The target is an HTH merR-type domain-containing protein from Lacticaseibacillus nasuensis.

Target sequence: MSFYSMQTIATKYDLAPSTLRYYEQIGLLRHVPRQSTHRVYTQAHDDRLAAITCFKQTGMSLDEIKAFFQYEDEGGDLDAVVALLESHEANLEAHIAELKQNQVHIRRKVQFYRDIAAAAAAGKPAPDWANYPLSNFTDEALAHRHSN

Starting minibinder sequence: MLEEILELQAKIEEAAIEVQEAIASGNLKELKKVEKKLYKYIGQLIQLEEEIKNSKDLSDKEKKMMLEMIKQLQKIIDAMLDMVEDAIYEAENN

The two are predicted to dock like this:
């Protein structure tokens, strides 16, 4: 069975050691063994920190993360936990949609500047931005163009 | 948010004196008192970190500066807690 030092597991998750101490104090990390004065972390703690990191990276507040793990650790209102996770999933899907829109904007810029470079190389006038509507750069538009 | 970081920095600096005194005394009650205070400041630093990361009013440069200040304060608290927790262990096992 592998044990992790505080330094090792903090580095793995890009956390300050004080954050790990705080997670233990507030109950996010439970049953942390000691070797003398030093905390040692088990595989279960590593798994818990991976989940905490995922929830944080996708936008869950620390209070929401606590509520989820309180259910996992102690049981309780399953319907409340399902609602929490469904709300989080919906927020994540909204964020993905936002990033997809940003991607469309970037695709447009890339093509426009490629066309500027090609026109310059050919001695032709620069292309007009007005001919580059966002609708031409969606996943659907690109898939349709390649299918034709 | 900078003002809150600077206020917390001042509190942490004051706590450093209390930590030094508690360690020198070896008094378990005083050691646990400063430990509790340091954990309170950790919670406040984590709250500020979240607020800074999510702020729509701060430039990227301001966020980077403030997050670095928080990181340095976390290093200071970690060093103090290492010493305080060692001292608590010695006091409880002697």
């Amino acid at each position: 069975m592998s044990f992790y030092s505080m330094q090792t597991i903090a580095t793995k998750y890009d956390l300050a050691p004080s954050t790990l101490r705080y997670y233990e104090q507030i109950g996010l990390l439970r049953h942390v063994p000691r070797q003398s004065t030093h905390r040692v972390y088990t595989q279960a703690h590593d798994d818990r920190l991976a989940a905490i990191t995922c929830f944080k990276q996708t936008g869950m507040s620390l209070d929401e993360i606590k509520a989820f793990f309180q259910y996992e650790d102690e049981g309780g209102d399953l319907d409340a936990v399902v609602a929490l996770l469904e709300s989080h999933e919906a927020n994540l899907e909204a964020h993905i949609a936002e990033l997809k829109q940003n991607q469309v904007h970037i695709r447009r810029k890339v093509q426009f500047y490629r066309d500027i470079a090609a026109a310059a190389a050919a001695g032709k006038p620069a292309p007009d931005w007005a001919n580059y509507p966002l609708s031409n750069f969606t996943d659907e538009a690109l898939a349709h163009r390649h299918s034709n | 948010m900078l003002e809150e970081i600077l206020e917390l920095q001042a509190k942490i600096e004051e706590a450093a004196i209390e930590v030094q005194e508690a360690i020198a005394s070896g008094n378990l009650k005083e050691l646990k008192k400063v430990e509790k205070k340091l954990y309170k400041y950790i919670g406040q630093l984590i709250q500020l970190e979240e607020e800074i990361k999510n702020s729509k009013d701060l430039s990227d440069k301001e966020k980077k500066m403030m997050l670095e200040m928080i990181k340095q304060l976390q290093k200071i608290i970690d060093a103090m807690l290492d010493m305080v927790e060692d001292a608590i262990y010695e006091a409880e096992n002697n």

Nothing here is measured in a lab: every structure and every outcome is a computer prediction.

## Design 1: I42T

I42, on the binder's second helix, rests against the target's S18 and Y22. The predicted effect of I42T on binding is favorable, and this becomes the best design so far.

Threonine keeps the same partners. It is branched like isoleucine but smaller and more polar, which may suit neighbors that both carry hydroxyl groups. Elsewhere, hydrogen bonds from the binder's Y39, D78 and D86 to the target disappear, so the contacts alone don't explain the gain.

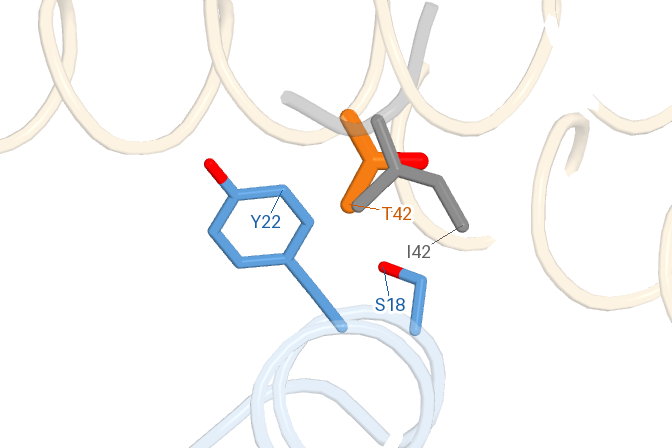
I42T beside the target's S18 and Y22, with the old side chain in gray, the new one in orange and target residues in blue. In every panel, a dashed line is a polar contact in that particular model; the description keeps to bonds found in a majority of the models.

## Design 2: L81A

With T42 in place, L81A trims a leucine on the binder's third helix that lies against the target's R21. Per the model, binding moves downward relative to the best design so far.

Alanine still touches R21, while the binder's Y39 loses contact with the target's Y22. Arginine has a long hydrocarbon stem, and a methyl group probably covers too little of it.

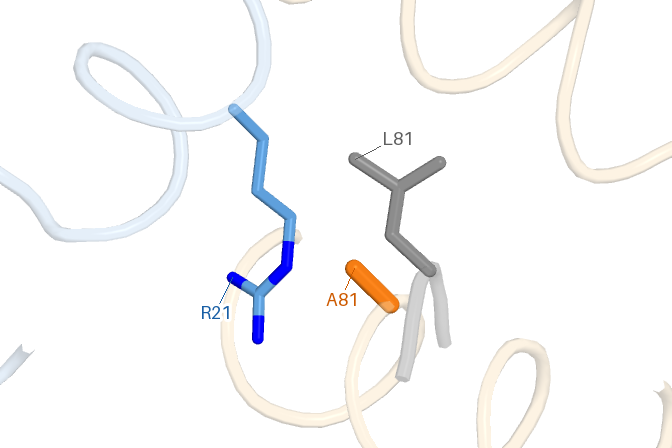
L81A next to the target's R21.

## Design 3: E85F

E85, also on the binder's third helix, forms salt bridges with the target's R21 and R39. After E85F, the binder is predicted to hold on far more loosely than the best design so far does.

Phenylalanine only grazes the target's R34 and T37, and the binder's D78 loses its own salt bridge to R21. The likely problem is that an uncharged ring cannot replace a carboxylate between positively charged arginines.

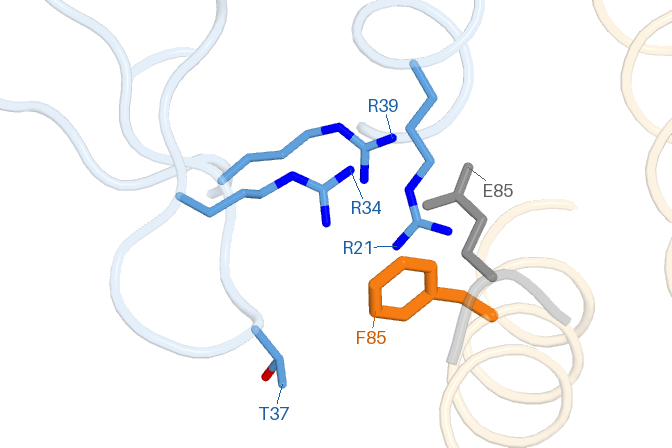
E85F with the target's R21, R34, T37 and R39.

## Design 4: E85M

E85M swaps the same glutamate, the partner of the target's R21 and R39, for flexible methionine. Between this variant and the best design so far, the better predicted binder is the latter, by a wide margin.

Methionine makes only faint contact with those arginines, and the bridge from the binder's D78 to R21 goes again. Since methionine is roughly as long as glutamate, the result points to charge more than size.

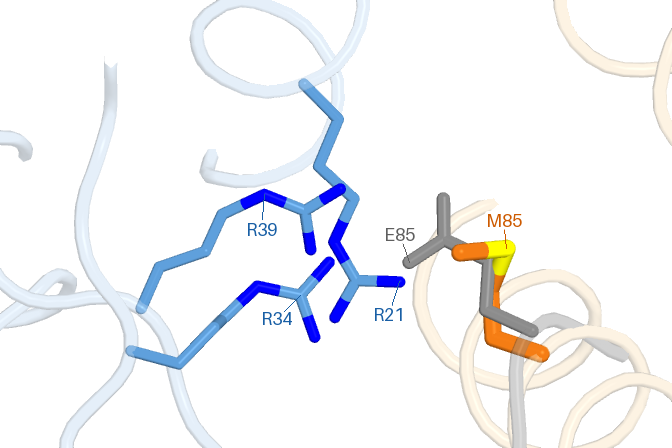
E85M with the target's R21, R34 and R39.

## Design 5: K56H

The binder's K56 sits in a loop and forms a salt bridge with the target's E98. In a word, the prediction for K56H is neutral, so lysine stays.

Histidine makes no lasting contact with the target. A salt bridge from a loop may be worth little here, perhaps because mobile charges are nearly as well served by water.

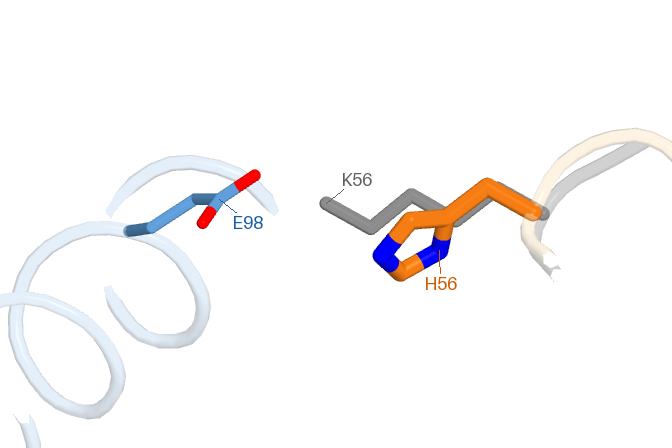
The binder's K56H mutation and the target's E98.

## Design 6: Q74V

Q74, on the binder's third helix, leans against A16 in a target loop. Introducing Q74V severely impairs predicted binding.

Valine just brushes the target's A16 and S18, and the binder's Y39 slips off the target's Y22. New hydrogen bonding between the binder's D78 and S18 does not make up the difference. Valine may be too short to fill glutamine's place, and its branching is less comfortable in a helix.

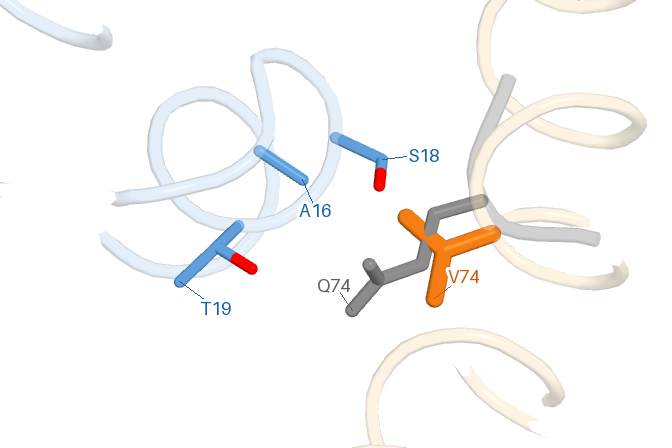
Q74V near the target's A16, S18 and T19.

## Design 7: D86E

In the best design so far, D86 on the third helix has only a glancing contact with the target's T37. D86E lengthens the side chain and keeps its charge. The computed effect on binding is neutral, and the mutation is not kept.

Glutamate finds no steady partner on the target, which suggests that this position contributes little.

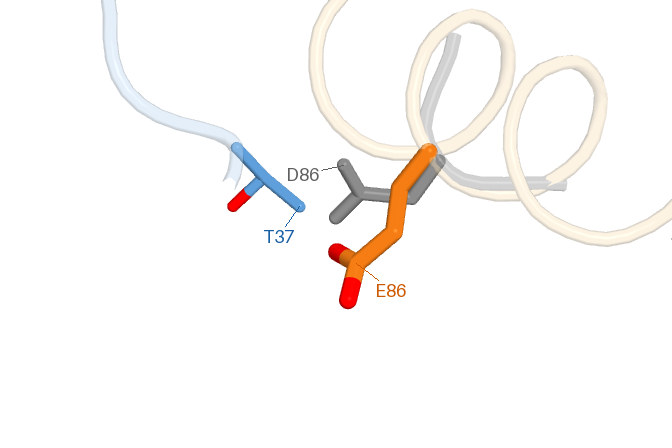
D86E and the target's T37.

## Design 8: Q74R

Q74R puts a long, positively charged side chain where the binder's glutamine meets the target's A16. Modelled binding moves sharply downward from the best design so far.

Arginine hydrogen-bonds to the target's S18 and T19, and more hydrogen bonds appear elsewhere. But the A16 contact is gone, and the binder's Y39 and I46 lose their hold on the target's Y22 and T19, respectively. Making room for arginine plausibly disturbs packing that is worth more than the new bonds.

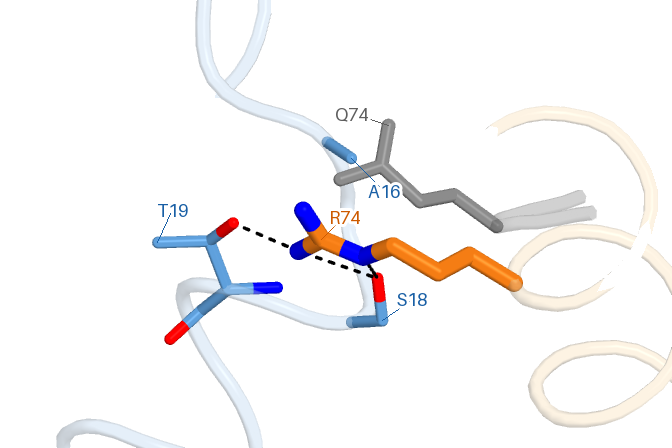
Q74R with the target's A16, S18 and T19.

## Design 9: E85L

E85L places leucine at the binder position that bridges to the target's R21 and R39. The resulting binder is expected to grip much more loosely than the best design so far.

Leucine does settle against R21, but the salt bridges from binder positions 85 and 78 are lost. Aromatic, flexible and branched replacements all fare badly, so the missing negative charge is the likeliest common cause.

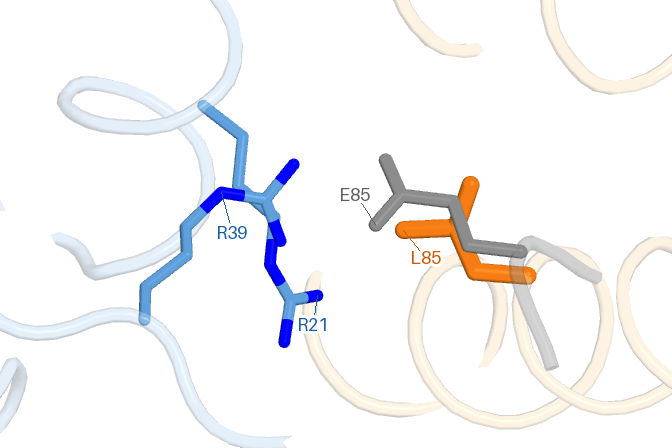
E85L beside the target's R21 and R39.

## Design 10: Y39N

Y39, on the binder's second helix, spreads across the target's R21, Y22 and Q25. Of the Y39N variant and the best design so far, the model favors the one that keeps tyrosine.

Asparagine reaches only Q25. A small amide probably cannot supply the broad surface that the ring lays along this target helix.

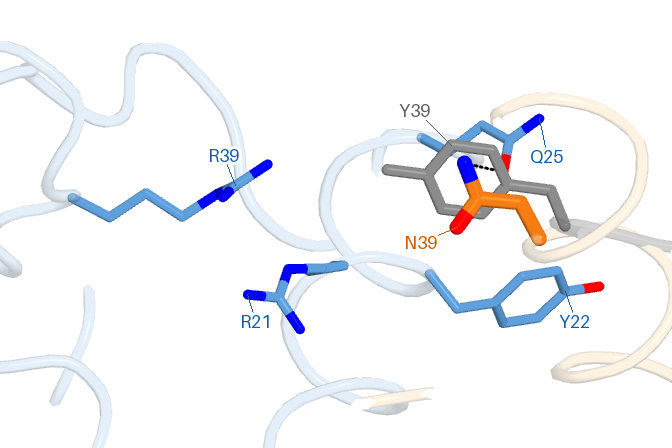
Y39N with the target's R21, Y22, Q25 and R39.

## Design 11: Q74F

Q74F brings an aromatic ring to the binder position facing the target's A16. The one-word summary of this prediction is worse.

Phenylalanine keeps the A16 contact, which may be why it costs less than valine or arginine. The binder's D78, however, trades its salt bridge with the target's R21 for hydrogen bonds to S18. Glutamine's slim, polar, uncharged side chain seems the best fit of those tried.

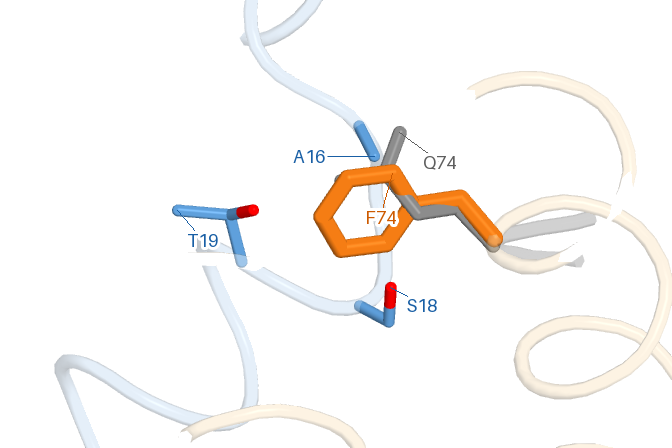
Q74F near the target's A16, S18 and T19.

## Design 12: L81F

L81F enlarges the binder's leucine that lies against the target's R21. This mutation improves predicted binding, so the best design so far now carries both I42T and L81F.

Phenylalanine touches the target's S18 as well as R21, and the binder's E85 now nestles against R21 too. The binder's D78 again exchanges its R21 salt bridge for hydrogen bonds to S18, but that also happens in designs that fare poorly. The likelier source of the gain is the wider nonpolar surface, consistent with the loss seen for alanine.

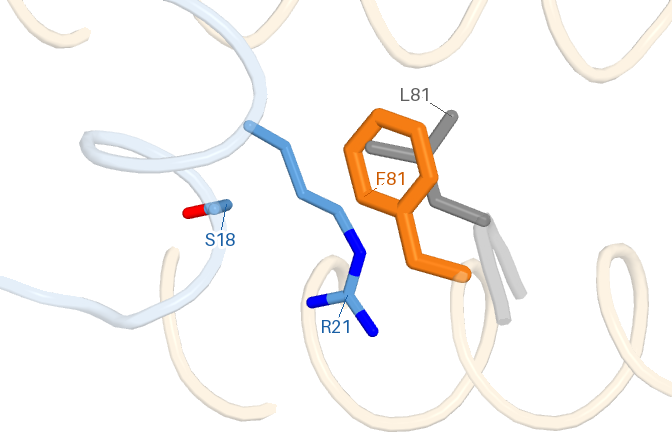
L81F beside the target's S18 and R21.

## Design 13: F81D

F81D replaces the binder's new ring, which covers the target's S18 and R21, with a small acid. The predicted effect on binding is detrimental.

Aspartate stays against R21 and forms a salt bridge with it, but no longer reaches S18. The binder's D82 and E85 already pair with R21, so another negative charge probably adds less than the ring does.

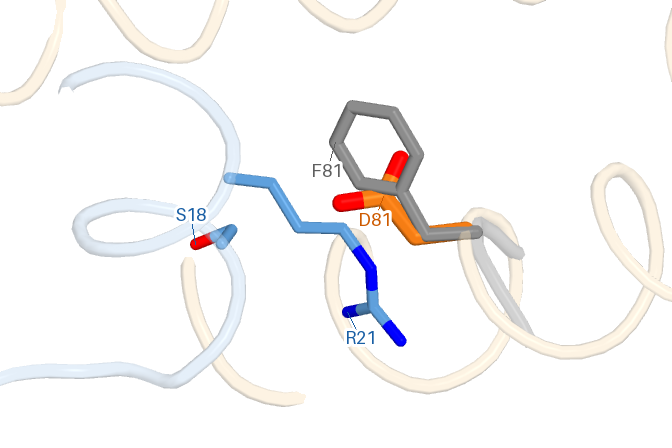
F81D with the target's S18 and R21.

## Design 14: D78W

D78, on the binder's third helix, touches the target's P17 and hydrogen-bonds to the backbone and side chain of S18. With D78W, modelled binding falls far below that of the best design so far.

The model cannot place this binder with confidence, so there are no new contacts to interpret. Aspartate is well suited to accepting backbone hydrogen bonds near the start of a helix, where S18 sits. Tryptophan cannot do that and is probably too bulky as well.

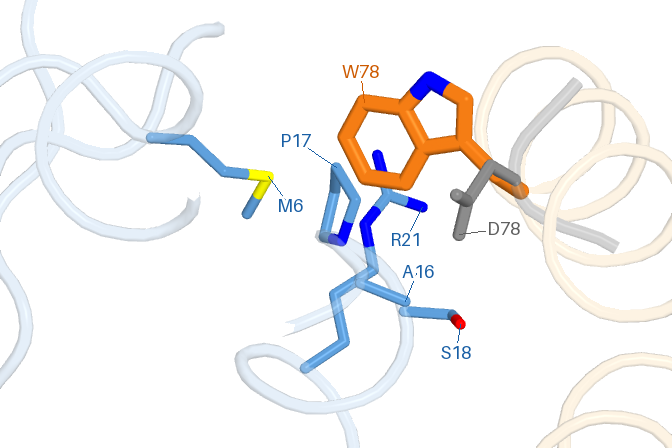
D78W with the target's M6, A16, P17, S18 and R21.

## Design 15: Y39N alongside F81

Y39N returns, now in the binder carrying F81, where tyrosine still spans the target's R21, Y22 and Q25. The variant is predicted to hold the target more loosely than the best design so far.

Once again asparagine retains only Q25. The ring at binder position 81 apparently cannot stand in for the one at 39.

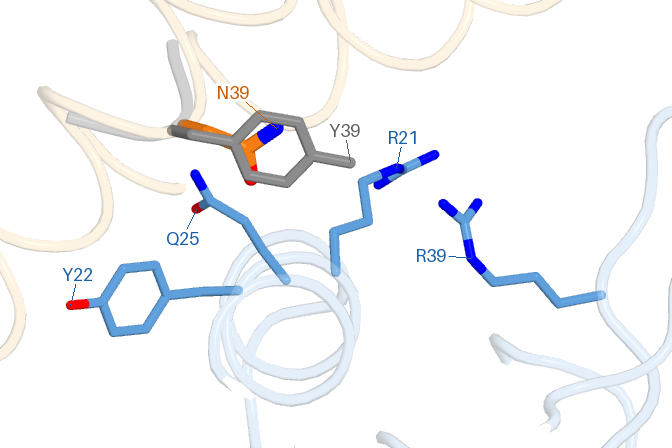
Y39N shown with the target's R21, Y22, Q25 and R39.

## Design 16: E50D

E50, on the binder's second helix, hydrogen-bonds to the backbone of the target's L62. Between the shorter E50D variant and the best design so far, neither is clearly the better predicted binder, and E50 stays.

Aspartate instead forms a salt bridge with the target's K56, while the binder's own K56 gains one with the target's E98. These polar exchanges may roughly cancel.

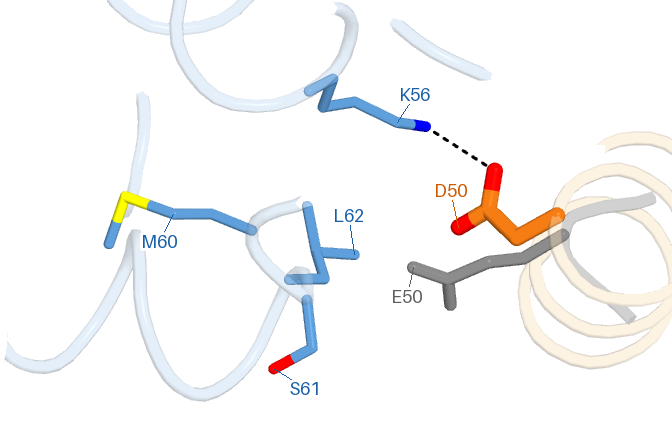
E50D near the target's K56, M60, S61 and L62.

## Design 17: G43K

G43, on the binder's second helix, scarcely reaches the target's Y22. G43K gives it a long side chain, and the computed verdict, in a word, is neutral. Glycine is retained.

Lysine does lie against Y22, but the added contact may only repay the cost of holding a flexible side chain still.

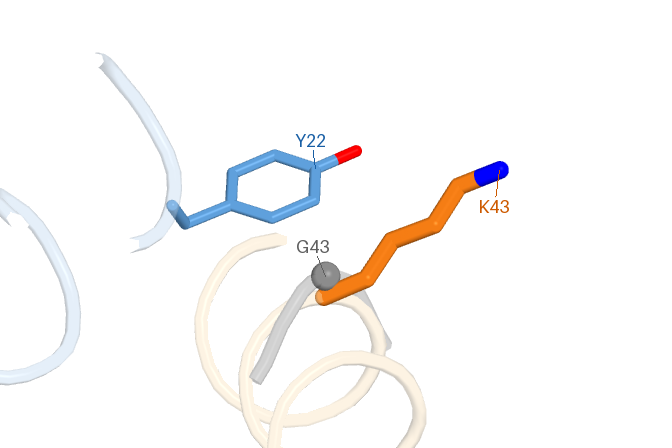
G43K next to the target's Y22.

## Design 18: F81H

F81H substitutes a smaller, more polar ring for the binder's phenylalanine against the target's S18 and R21. The mutation impairs predicted binding.

Histidine keeps R21 but loses S18. The binder's D78 switches from its S18 hydrogen bonds back to a salt bridge with R21, and E85 sits less snugly against that arginine. Together with alanine and aspartate, this suggests that position 81 needs both size and nonpolar character.

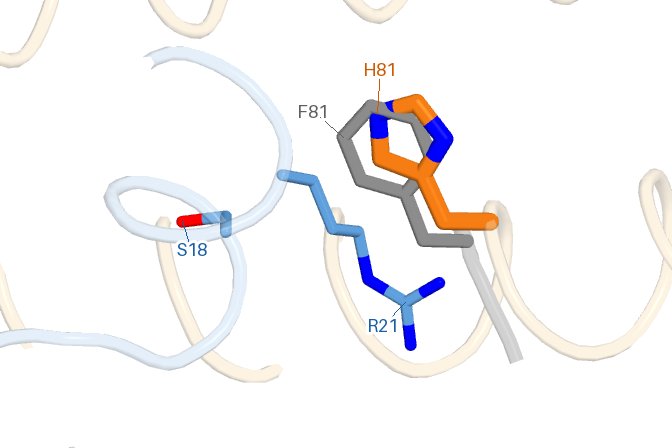
F81H beside the target's S18 and R21.

## The final design

The best design overall is design 12, which carries I42T and L81F. Its predicted binding is far better than that of the starting binder, and its interface is modelled with confidence.

Final sequence: MLEEILELQAKIEEAAIEVQEAIASGNLKELKKVEKKLYKYTGQLIQLEEEIKNSKDLSDKEKKMMLEMIKQLQKIIDAMFDMVEDAIYEAENN

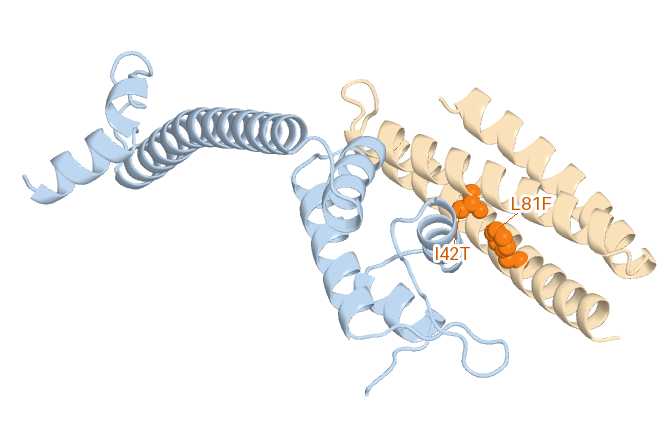
The whole final complex, with the target in pale blue, the binder in pale orange and the side chains changed by I42T and L81F as orange spheres.

## What this target wants

The predictions favor a binder whose second and third helices cover the target from A16 to Q25, with R21 at the center. On the third helix, that means a negative charge at 85 for the target's R21 and R39, a large nonpolar ring at 81, a small hydrogen-bond acceptor at 78 and glutamine at 74. On the second, it means a broad aromatic at 39 and threonine over isoleucine at 42. The binder's I46, D82 and Y89 also contact the target, but their preferences are untested.

The predictions argue against making 85 hydrophobic, crowding 78, shrinking 39, making 81 small or polar, or putting valine, arginine or phenylalanine at 74. The mutations tried at binder positions 43, 50, 56 and 86 make little difference. A new hydrogen bond or salt bridge is no guarantee of better predicted binding, especially when it comes at the expense of close packing around the target's S18, R21 and Y22.